Researcher: The target is the Pseudomonas Hsl protease ATP-binding subunit HslU (ATP-binding protein LapA), possibly just one domain of it: MSKIASPVSQARDSYELVGRRIQRLIAAPGVQKVQVVTVARNDDESPEAWQQVLQEIEDTSGVRMERLESGAVRIGWREYCEA

The starting binder is an antibody Fv: VH: DVQLQESGPSLVKPSQTLSLTCSVTGDLISSQFWSWIRKFPGNRLEYMGYVYFKIFSYYNPSLKSRISITRDTSKNQYYLDLNSVTTEDTATYYCANILRGYWGQGTLVTVSA VL: DIVLTQSPATLSVTPGNSVSLSCRASQSIDDYLHWYQQKSHESPRLLIKFASELQSGIPSRFSGSGSGTDFTLSINSVETEDFGMYFCQQADSSTHTFGGGTKLEIK

Where do they meet?

Modeller: On a largely helical surface. Numbering is sequential along each chain, not by an antibody scheme. Heavy-chain CDR-H2 covers a hydrophobic patch around target Ile26, Ile57 and Trp77, while CDR-H1 and CDR-H3 approach target Arg78. The light-chain loops meet target Pro29, Gly30 and Lys33. Every structure and outcome here reflects a computed view of the interface, not a laboratory measurement.

Researcher: Heavy-chain p.Ser30Gly removes a CDR-H1 side chain that hydrogen-bonds to the backbone of target Ser61. Does it raise predicted binding?

Modeller: It doesn't; predicted binding is flat, and serine stays. The mutant's placement is too uncertain to describe contacts, but the hydrogen bond seems dispensable.

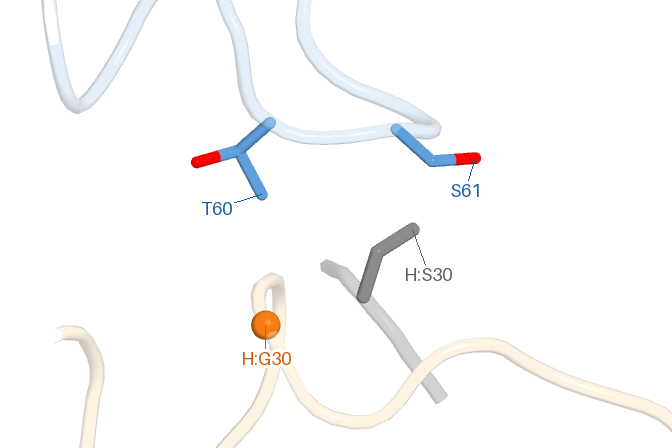
Heavy-chain p.Ser30Gly near target Thr60 and Ser61, with the old side chain gray, the new residue orange and target residues blue. Only one of the repeated predictions is pictured each time, with dashes for its possible hydrogen bonds; the text goes by what most predictions agree on, which may be fewer bonds.

Researcher: Heavy-chain Phe56, in CDR-H2, rests against target Gly19, Ile22, Gln23 and Ile57. What happens if we go with p.Phe56Tyr?

Modeller: Nothing really; modelled binding is roughly unchanged, so phenylalanine stays. The pose shifts, with tyrosine meeting target Gly19, Arg20 and Gln23. Heavy-chain Tyr52 loses its hydrogen bonds, which new packing elsewhere may offset.

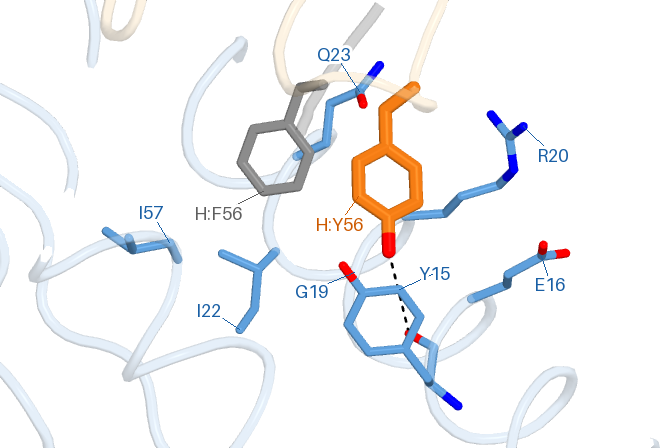
Heavy-chain p.Phe56Tyr with target Gly19, Arg20, Ile22, Gln23 and Ile57.

Researcher: Heavy-chain Tyr52, in CDR-H2, lies against target Ile26 and Trp77 and hydrogen-bonds to target Gln32 and Trp77. Is p.Tyr52Arg bad news?

Modeller: Yes, predicted binding suffers, and the mutation is dropped. No reliable pose emerges, so I can only infer that a long, charged side chain suits this partly hydrophobic spot poorly.

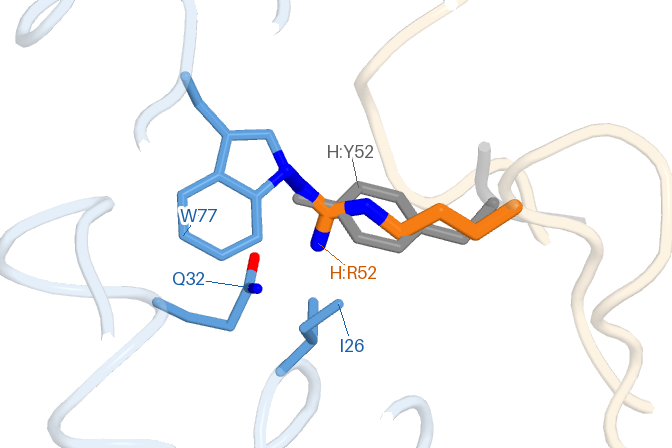
Heavy-chain p.Tyr52Arg with target Ile26, Gln32 and Trp77.

Researcher: Heavy-chain Gln32, in CDR-H1, leans on target Arg78. Does the p.Gln32Asp mutant gain or lose affinity?

Modeller: It gains a great deal of predicted affinity and becomes the best design so far. Aspartate keeps the packing and adds a salt bridge to target Arg78, the likely source of the gain. Heavy-chain Phe33 also reaches target Ile26 and Trp77, while heavy-chain Tyr50 loses its hydrogen bond and heavy-chain Tyr52 switches its bonding to the backbone of target Gln23.

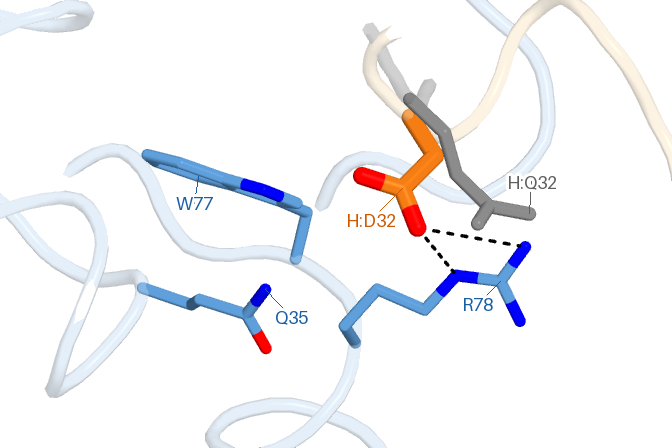
Heavy-chain p.Gln32Asp with target Gln35, Trp77 and Arg78.

Researcher: Light-chain Tyr32, in CDR-L1, covers target Pro29 and Gly30. Is p.Tyr32Lys a neutral change?

Modeller: No, it's predicted to be highly detrimental, so tyrosine stays. The pose is uncertain. A flat ring plausibly fits proline and glycine better than a flexible lysine, which nearby target Lys33 might also repel.

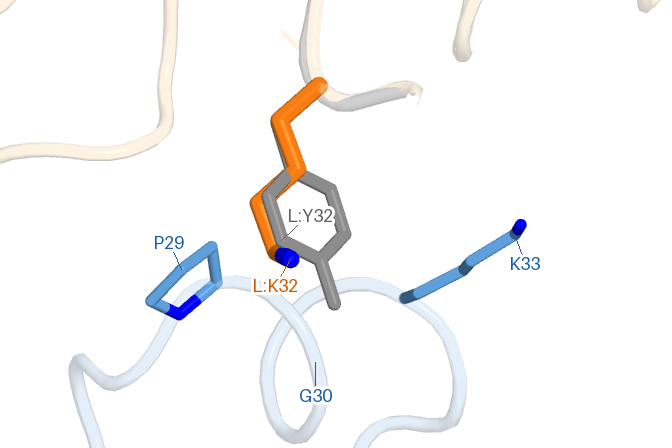
Light-chain p.Tyr32Lys laid onto the earlier design's pose, with target Pro29, Gly30 and Lys33.

Researcher: In the best design so far, heavy-chain Phe56 touches target Gly19, Gln23 and Ile57. Say whether p.Phe56Tyr raises predicted binding in this background.

Modeller: It doesn't; computed binding is flat, and phenylalanine is retained. Tyrosine keeps target Gly19 and Gln23 but leaves target Ile57. The added hydroxyl appears to offer no net benefit in either background.

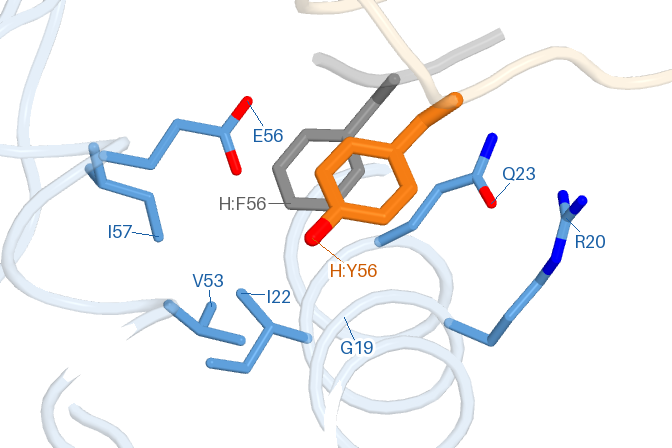
Heavy-chain p.Phe56Tyr with target Gly19, Gln23, Ile57 and their neighbours.

Researcher: Heavy-chain Phe33, in CDR-H1, now contacts target Ile26, Ala27, Gln32 and Trp77. What happens with p.Phe33Met?

Modeller: Predicted binding improves greatly, and the mutation is carried forward. Methionine itself packs only against target Ala27. However, heavy-chain Tyr50 regains its hydrogen bond to target Gln23, and heavy-chain Tyr52 leaves that glutamine for target Ala27 and the backbone of target Ile26. A slimmer, flexible side chain may let its neighbours settle better.

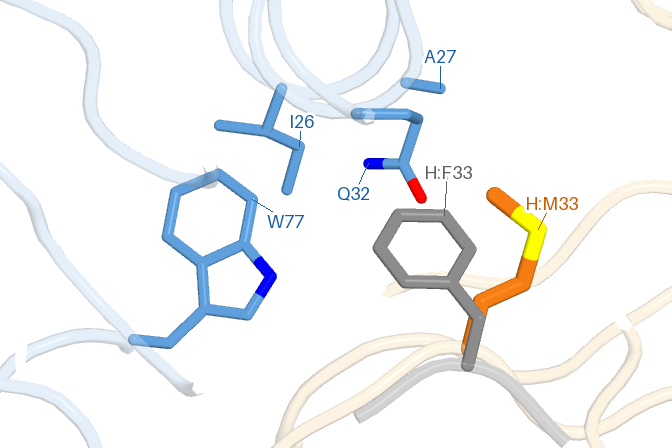
Heavy-chain p.Phe33Met with target Ile26, Ala27, Gln32 and Trp77.

Researcher: Heavy-chain p.Tyr50Phe, in CDR-H2, removes the hydroxyl that bonds to target Gln23. Frankly, is that bad news?

Modeller: Yes, modelled binding suffers badly, so tyrosine stays. Phenylalanine only grazes target Gln23, and heavy-chain Tyr52 loses its newly formed contacts. Since only the hydroxyl is removed, its hydrogen bond probably helps hold the loop in place.

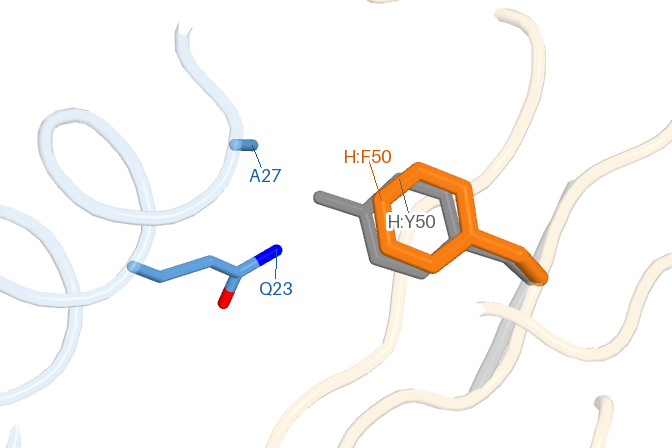
Heavy-chain p.Tyr50Phe with target Gln23 and Ala27.

Researcher: Heavy-chain Ser30 still bonds to the backbone of target Ser61. Does p.Ser30Gly gain or lose affinity against the best design so far?

Modeller: Neither; predicted affinity is conserved, and serine remains. Glycine just brushes target Thr60 and Ser61, while heavy-chain Ser31 picks up target Trp77. Small adjustments nearby may make up for the missing bond.

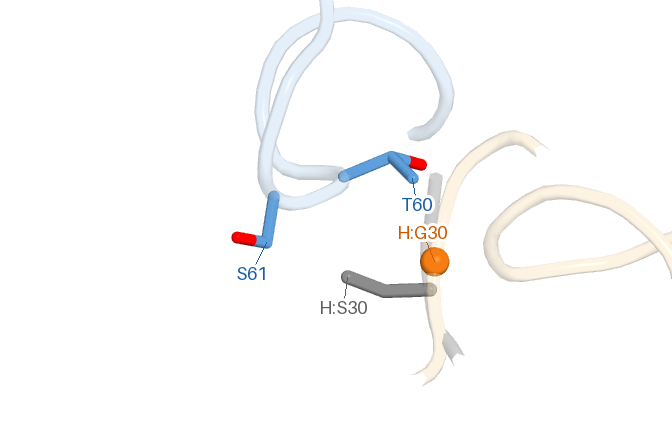
Heavy-chain p.Ser30Gly with target Thr60 and Ser61.

Researcher: Heavy-chain Arg100, in CDR-H3, sits near the like charge of target Arg78 but forms a salt bridge with target Glu82. Is p.Arg100Val neutral?

Modeller: No, it's detrimental in the prediction and is set aside. Valine hardly reaches target Arg78 and cannot pair with the glutamate. That salt bridge apparently outweighs any repulsion between the arginines.

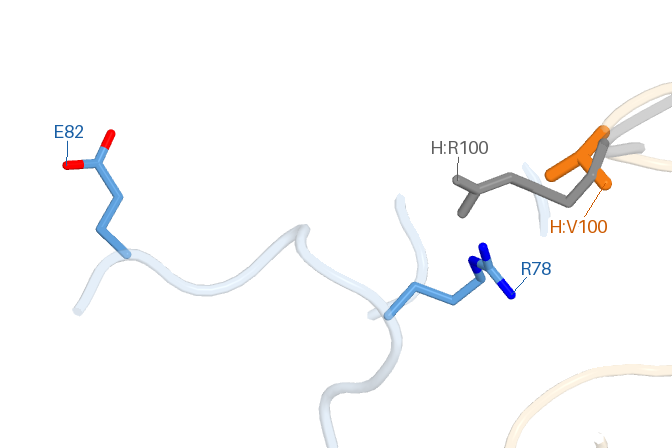
Heavy-chain p.Arg100Val with target Arg78 and Glu82.

Researcher: Heavy-chain p.Ser30Ala leaves a methyl group where serine bonds to the backbone of target Ser61. Does it raise predicted binding?

Modeller: It doesn't; predicted binding is level, so serine stays. Alanine rests against target Ser61 without the hydrogen bond. Together with glycine, it suggests that a small residue is enough here.

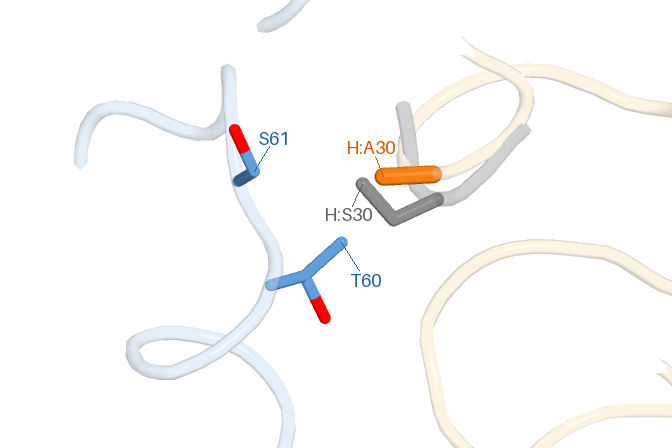
Heavy-chain p.Ser30Ala with target Thr60 and Ser61.

Researcher: Heavy-chain Leu99, in CDR-H3, presses against target Gln32. What happens if we choose p.Leu99Ala?

Modeller: Computed binding gets weaker, and leucine is kept. Alanine makes no consistent contact, and heavy-chain Arg100 loses its salt bridge to target Glu82. Leucine's bulk may both reach the target and position its neighbour.

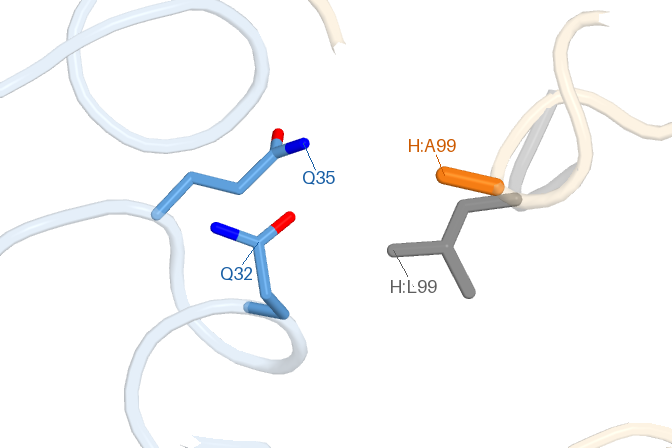
Heavy-chain p.Leu99Ala with target Gln32 and Gln35.

Researcher: Heavy-chain Ser57, in CDR-H2, hydrogen-bonds through its backbone to target Gln23. Is p.Ser57Leu bad news?

Modeller: No, it's neutral news for predicted binding, and serine stays. Leucine makes the same bond, which probably explains the tolerance: a backbone interaction can survive a change of side chain.

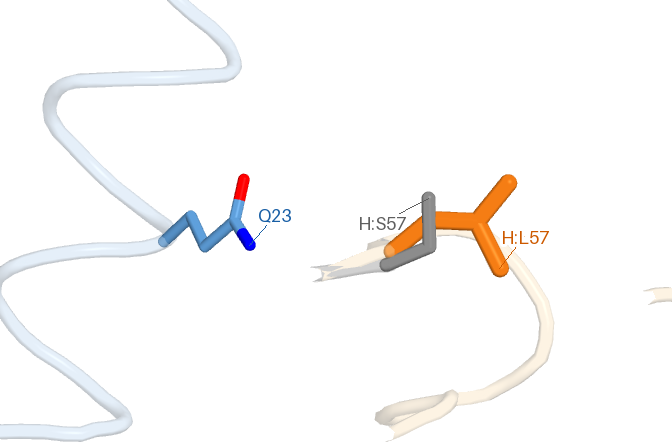
Heavy-chain p.Ser57Leu with target Gln23.

Researcher: Light-chain Asp31, in CDR-L1, forms a salt bridge with target Lys33. Explain whether p.Asp31Glu gains or loses affinity.

Modeller: Neither; expected affinity is conserved, so aspartate remains. Glutamate keeps the bridge, and light-chain Glu53 also pairs with that lysine. The charge seems to matter more than the length.

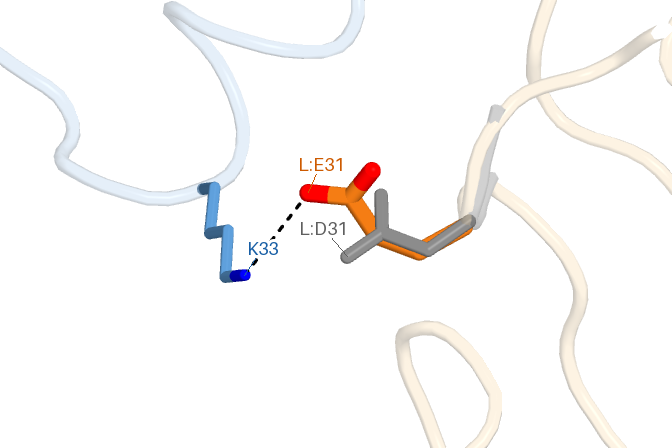
Light-chain p.Asp31Glu with target Lys33.

Researcher: Heavy-chain Asp32 has both packing and a salt bridge with target Arg78. Is p.Asp32Leu a neutral change?

Modeller: No, it's predicted to be severely detrimental, and aspartate stays. Leucine still lies against target Arg78, but the bridge is gone, as are hydrogen bonds from heavy-chain Tyr50 and Tyr52. Glutamine and leucine both pack here and both trail aspartate, which points to the negative charge.

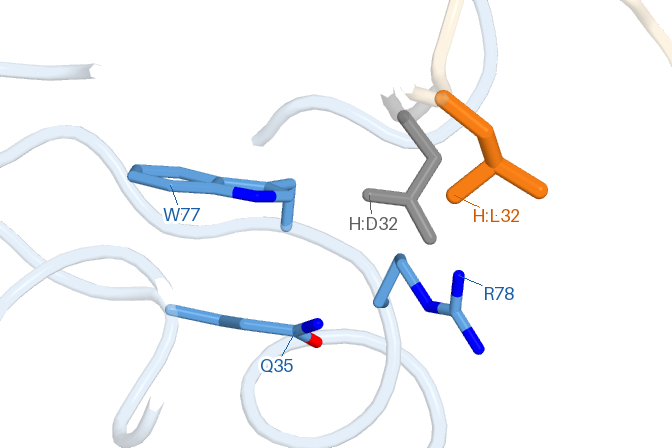
Heavy-chain p.Asp32Leu with target Gln35, Trp77 and Arg78.

Researcher: Heavy-chain Lys54, in CDR-H2, only skims target Glu56, Asp59 and Thr60. Say whether p.Lys54Leu raises predicted binding.

Modeller: It doesn't; it lowers predicted binding, so lysine is kept. Leucine lands on target Gly19, Ile22, Gln23 and Ile57, while heavy-chain Phe56 moves toward target Tyr15 and Glu16 and heavy-chain Tyr50 loses its hydrogen bond. A hydrophobic residue here may pull the loop out of register, whereas lysine suits its acidic neighbours.

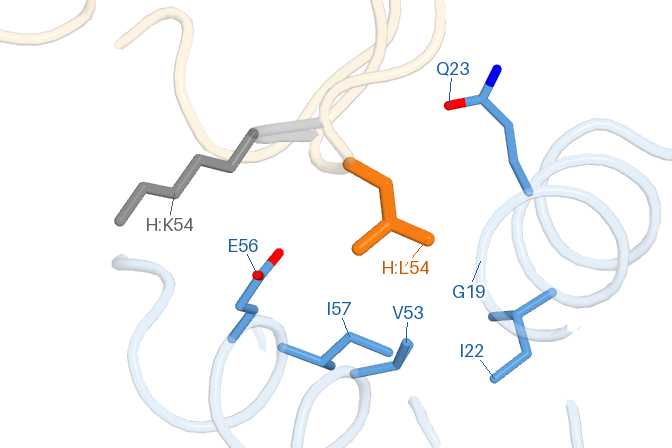
Heavy-chain p.Lys54Leu, with the old binder laid onto the new pose, beside target Gly19, Ile22, Gln23 and Ile57.

Researcher: Heavy-chain Phe53, in CDR-H2, sits among target Ile26, Ile57, Thr60, Val63 and Trp77. What happens with p.Phe53His?

Modeller: Modelled binding gets much weaker, and phenylalanine stays. The mutant cannot be placed reliably, but a smaller, polar ring presumably fills this hydrophobic pocket poorly.

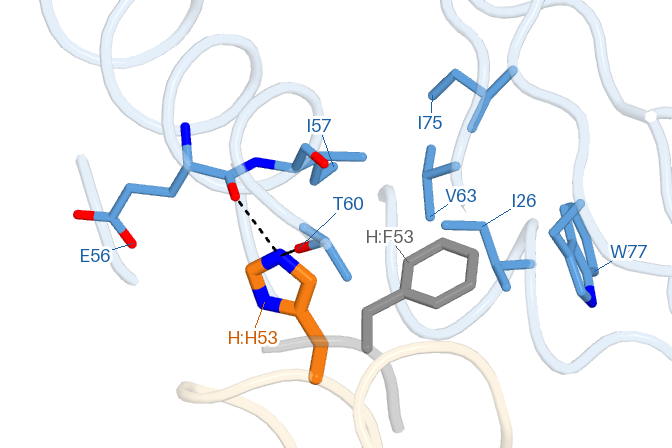
Heavy-chain p.Phe53His with target Ile26, Ile57, Thr60, Val63 and Trp77.

Researcher: Heavy-chain Tyr52 now packs against target Ile26, Ala27 and Trp77, and hydrogen-bonds to target Gln32, Trp77 and the Ile26 backbone. Is p.Tyr52Gln bad news?

Modeller: No, good news: predicted binding rises, and the mutation is kept. Glutamine only lightly touches target Ile26, Gln32 and Trp77, so its own contacts don't explain the gain. Elsewhere, heavy-chain Ser30 and Ser31 gain packing against target Ser61 and Trp77 respectively, and heavy-chain Asp32 bonds to target Gln35. A smaller, neutral residue may let CDR-H1 settle closer, as bulky, charged arginine might not.

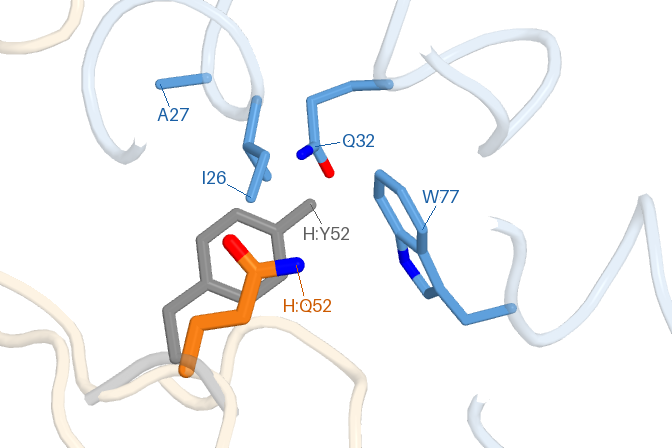
Heavy-chain p.Tyr52Gln with target Ile26, Ala27, Gln32 and Trp77.

Researcher: Which design comes out best overall?

Modeller: The one carrying heavy-chain p.Gln32Asp + p.Phe33Met + p.Tyr52Gln. It is predicted to bind far better than the start, with a confidently modelled interface. Its sequence is: VH: DVQLQESGPSLVKPSQTLSLTCSVTGDLISSDMWSWIRKFPGNRLEYMGYVQFKIFSYYNPSLKSRISITRDTSKNQYYLDLNSVTTEDTATYYCANILRGYWGQGTLVTVSA VL: DIVLTQSPATLSVTPGNSVSLSCRASQSIDDYLHWYQQKSHESPRLLIKFASELQSGIPSRFSGSGSGTDFTLSINSVETEDFGMYFCQQADSSTHTFGGGTKLEIK

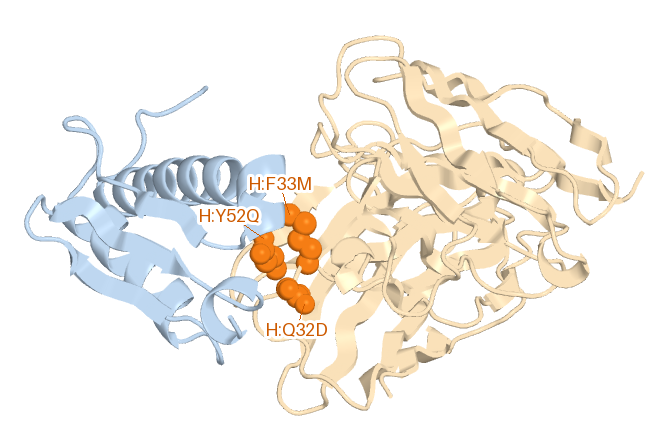
The whole final complex, with the target pale blue, the binder pale orange and the side chains that differ from the start as orange spheres.

Researcher: So what does this target want from a binder?

Modeller: The predictions favor a hydrophobic centre with matched charges around it. Heavy-chain 53 needs a nonpolar ring for the pocket by target Ile26 and Trp77, heavy-chain 32 an acid for target Arg78, and heavy-chain 50 a tyrosine hydroxyl for target Gln23. Light-chain 32 does better with a ring over target Pro29 and Gly30. Support comes from heavy-chain Leu99 against target Gln32, and from positive charges at heavy-chain 54, facing target Asp59, and heavy-chain 100, facing target Glu79 and Glu82.

They also favor methionine at heavy-chain 33 and glutamine at heavy-chain 52 over the original aromatics, even though those rings touch more of the target. The alternatives tried at heavy-chain 30, 56 and 57, and either acid at light-chain 31, make little predicted difference. They argue against putting a polar ring in the pocket, removing the heavy-chain Tyr50 hydroxyl, shortening heavy-chain Leu99, replacing the paired heavy-chain charges with hydrophobic residues, or adding positive charge at heavy-chain 52 or light-chain 32.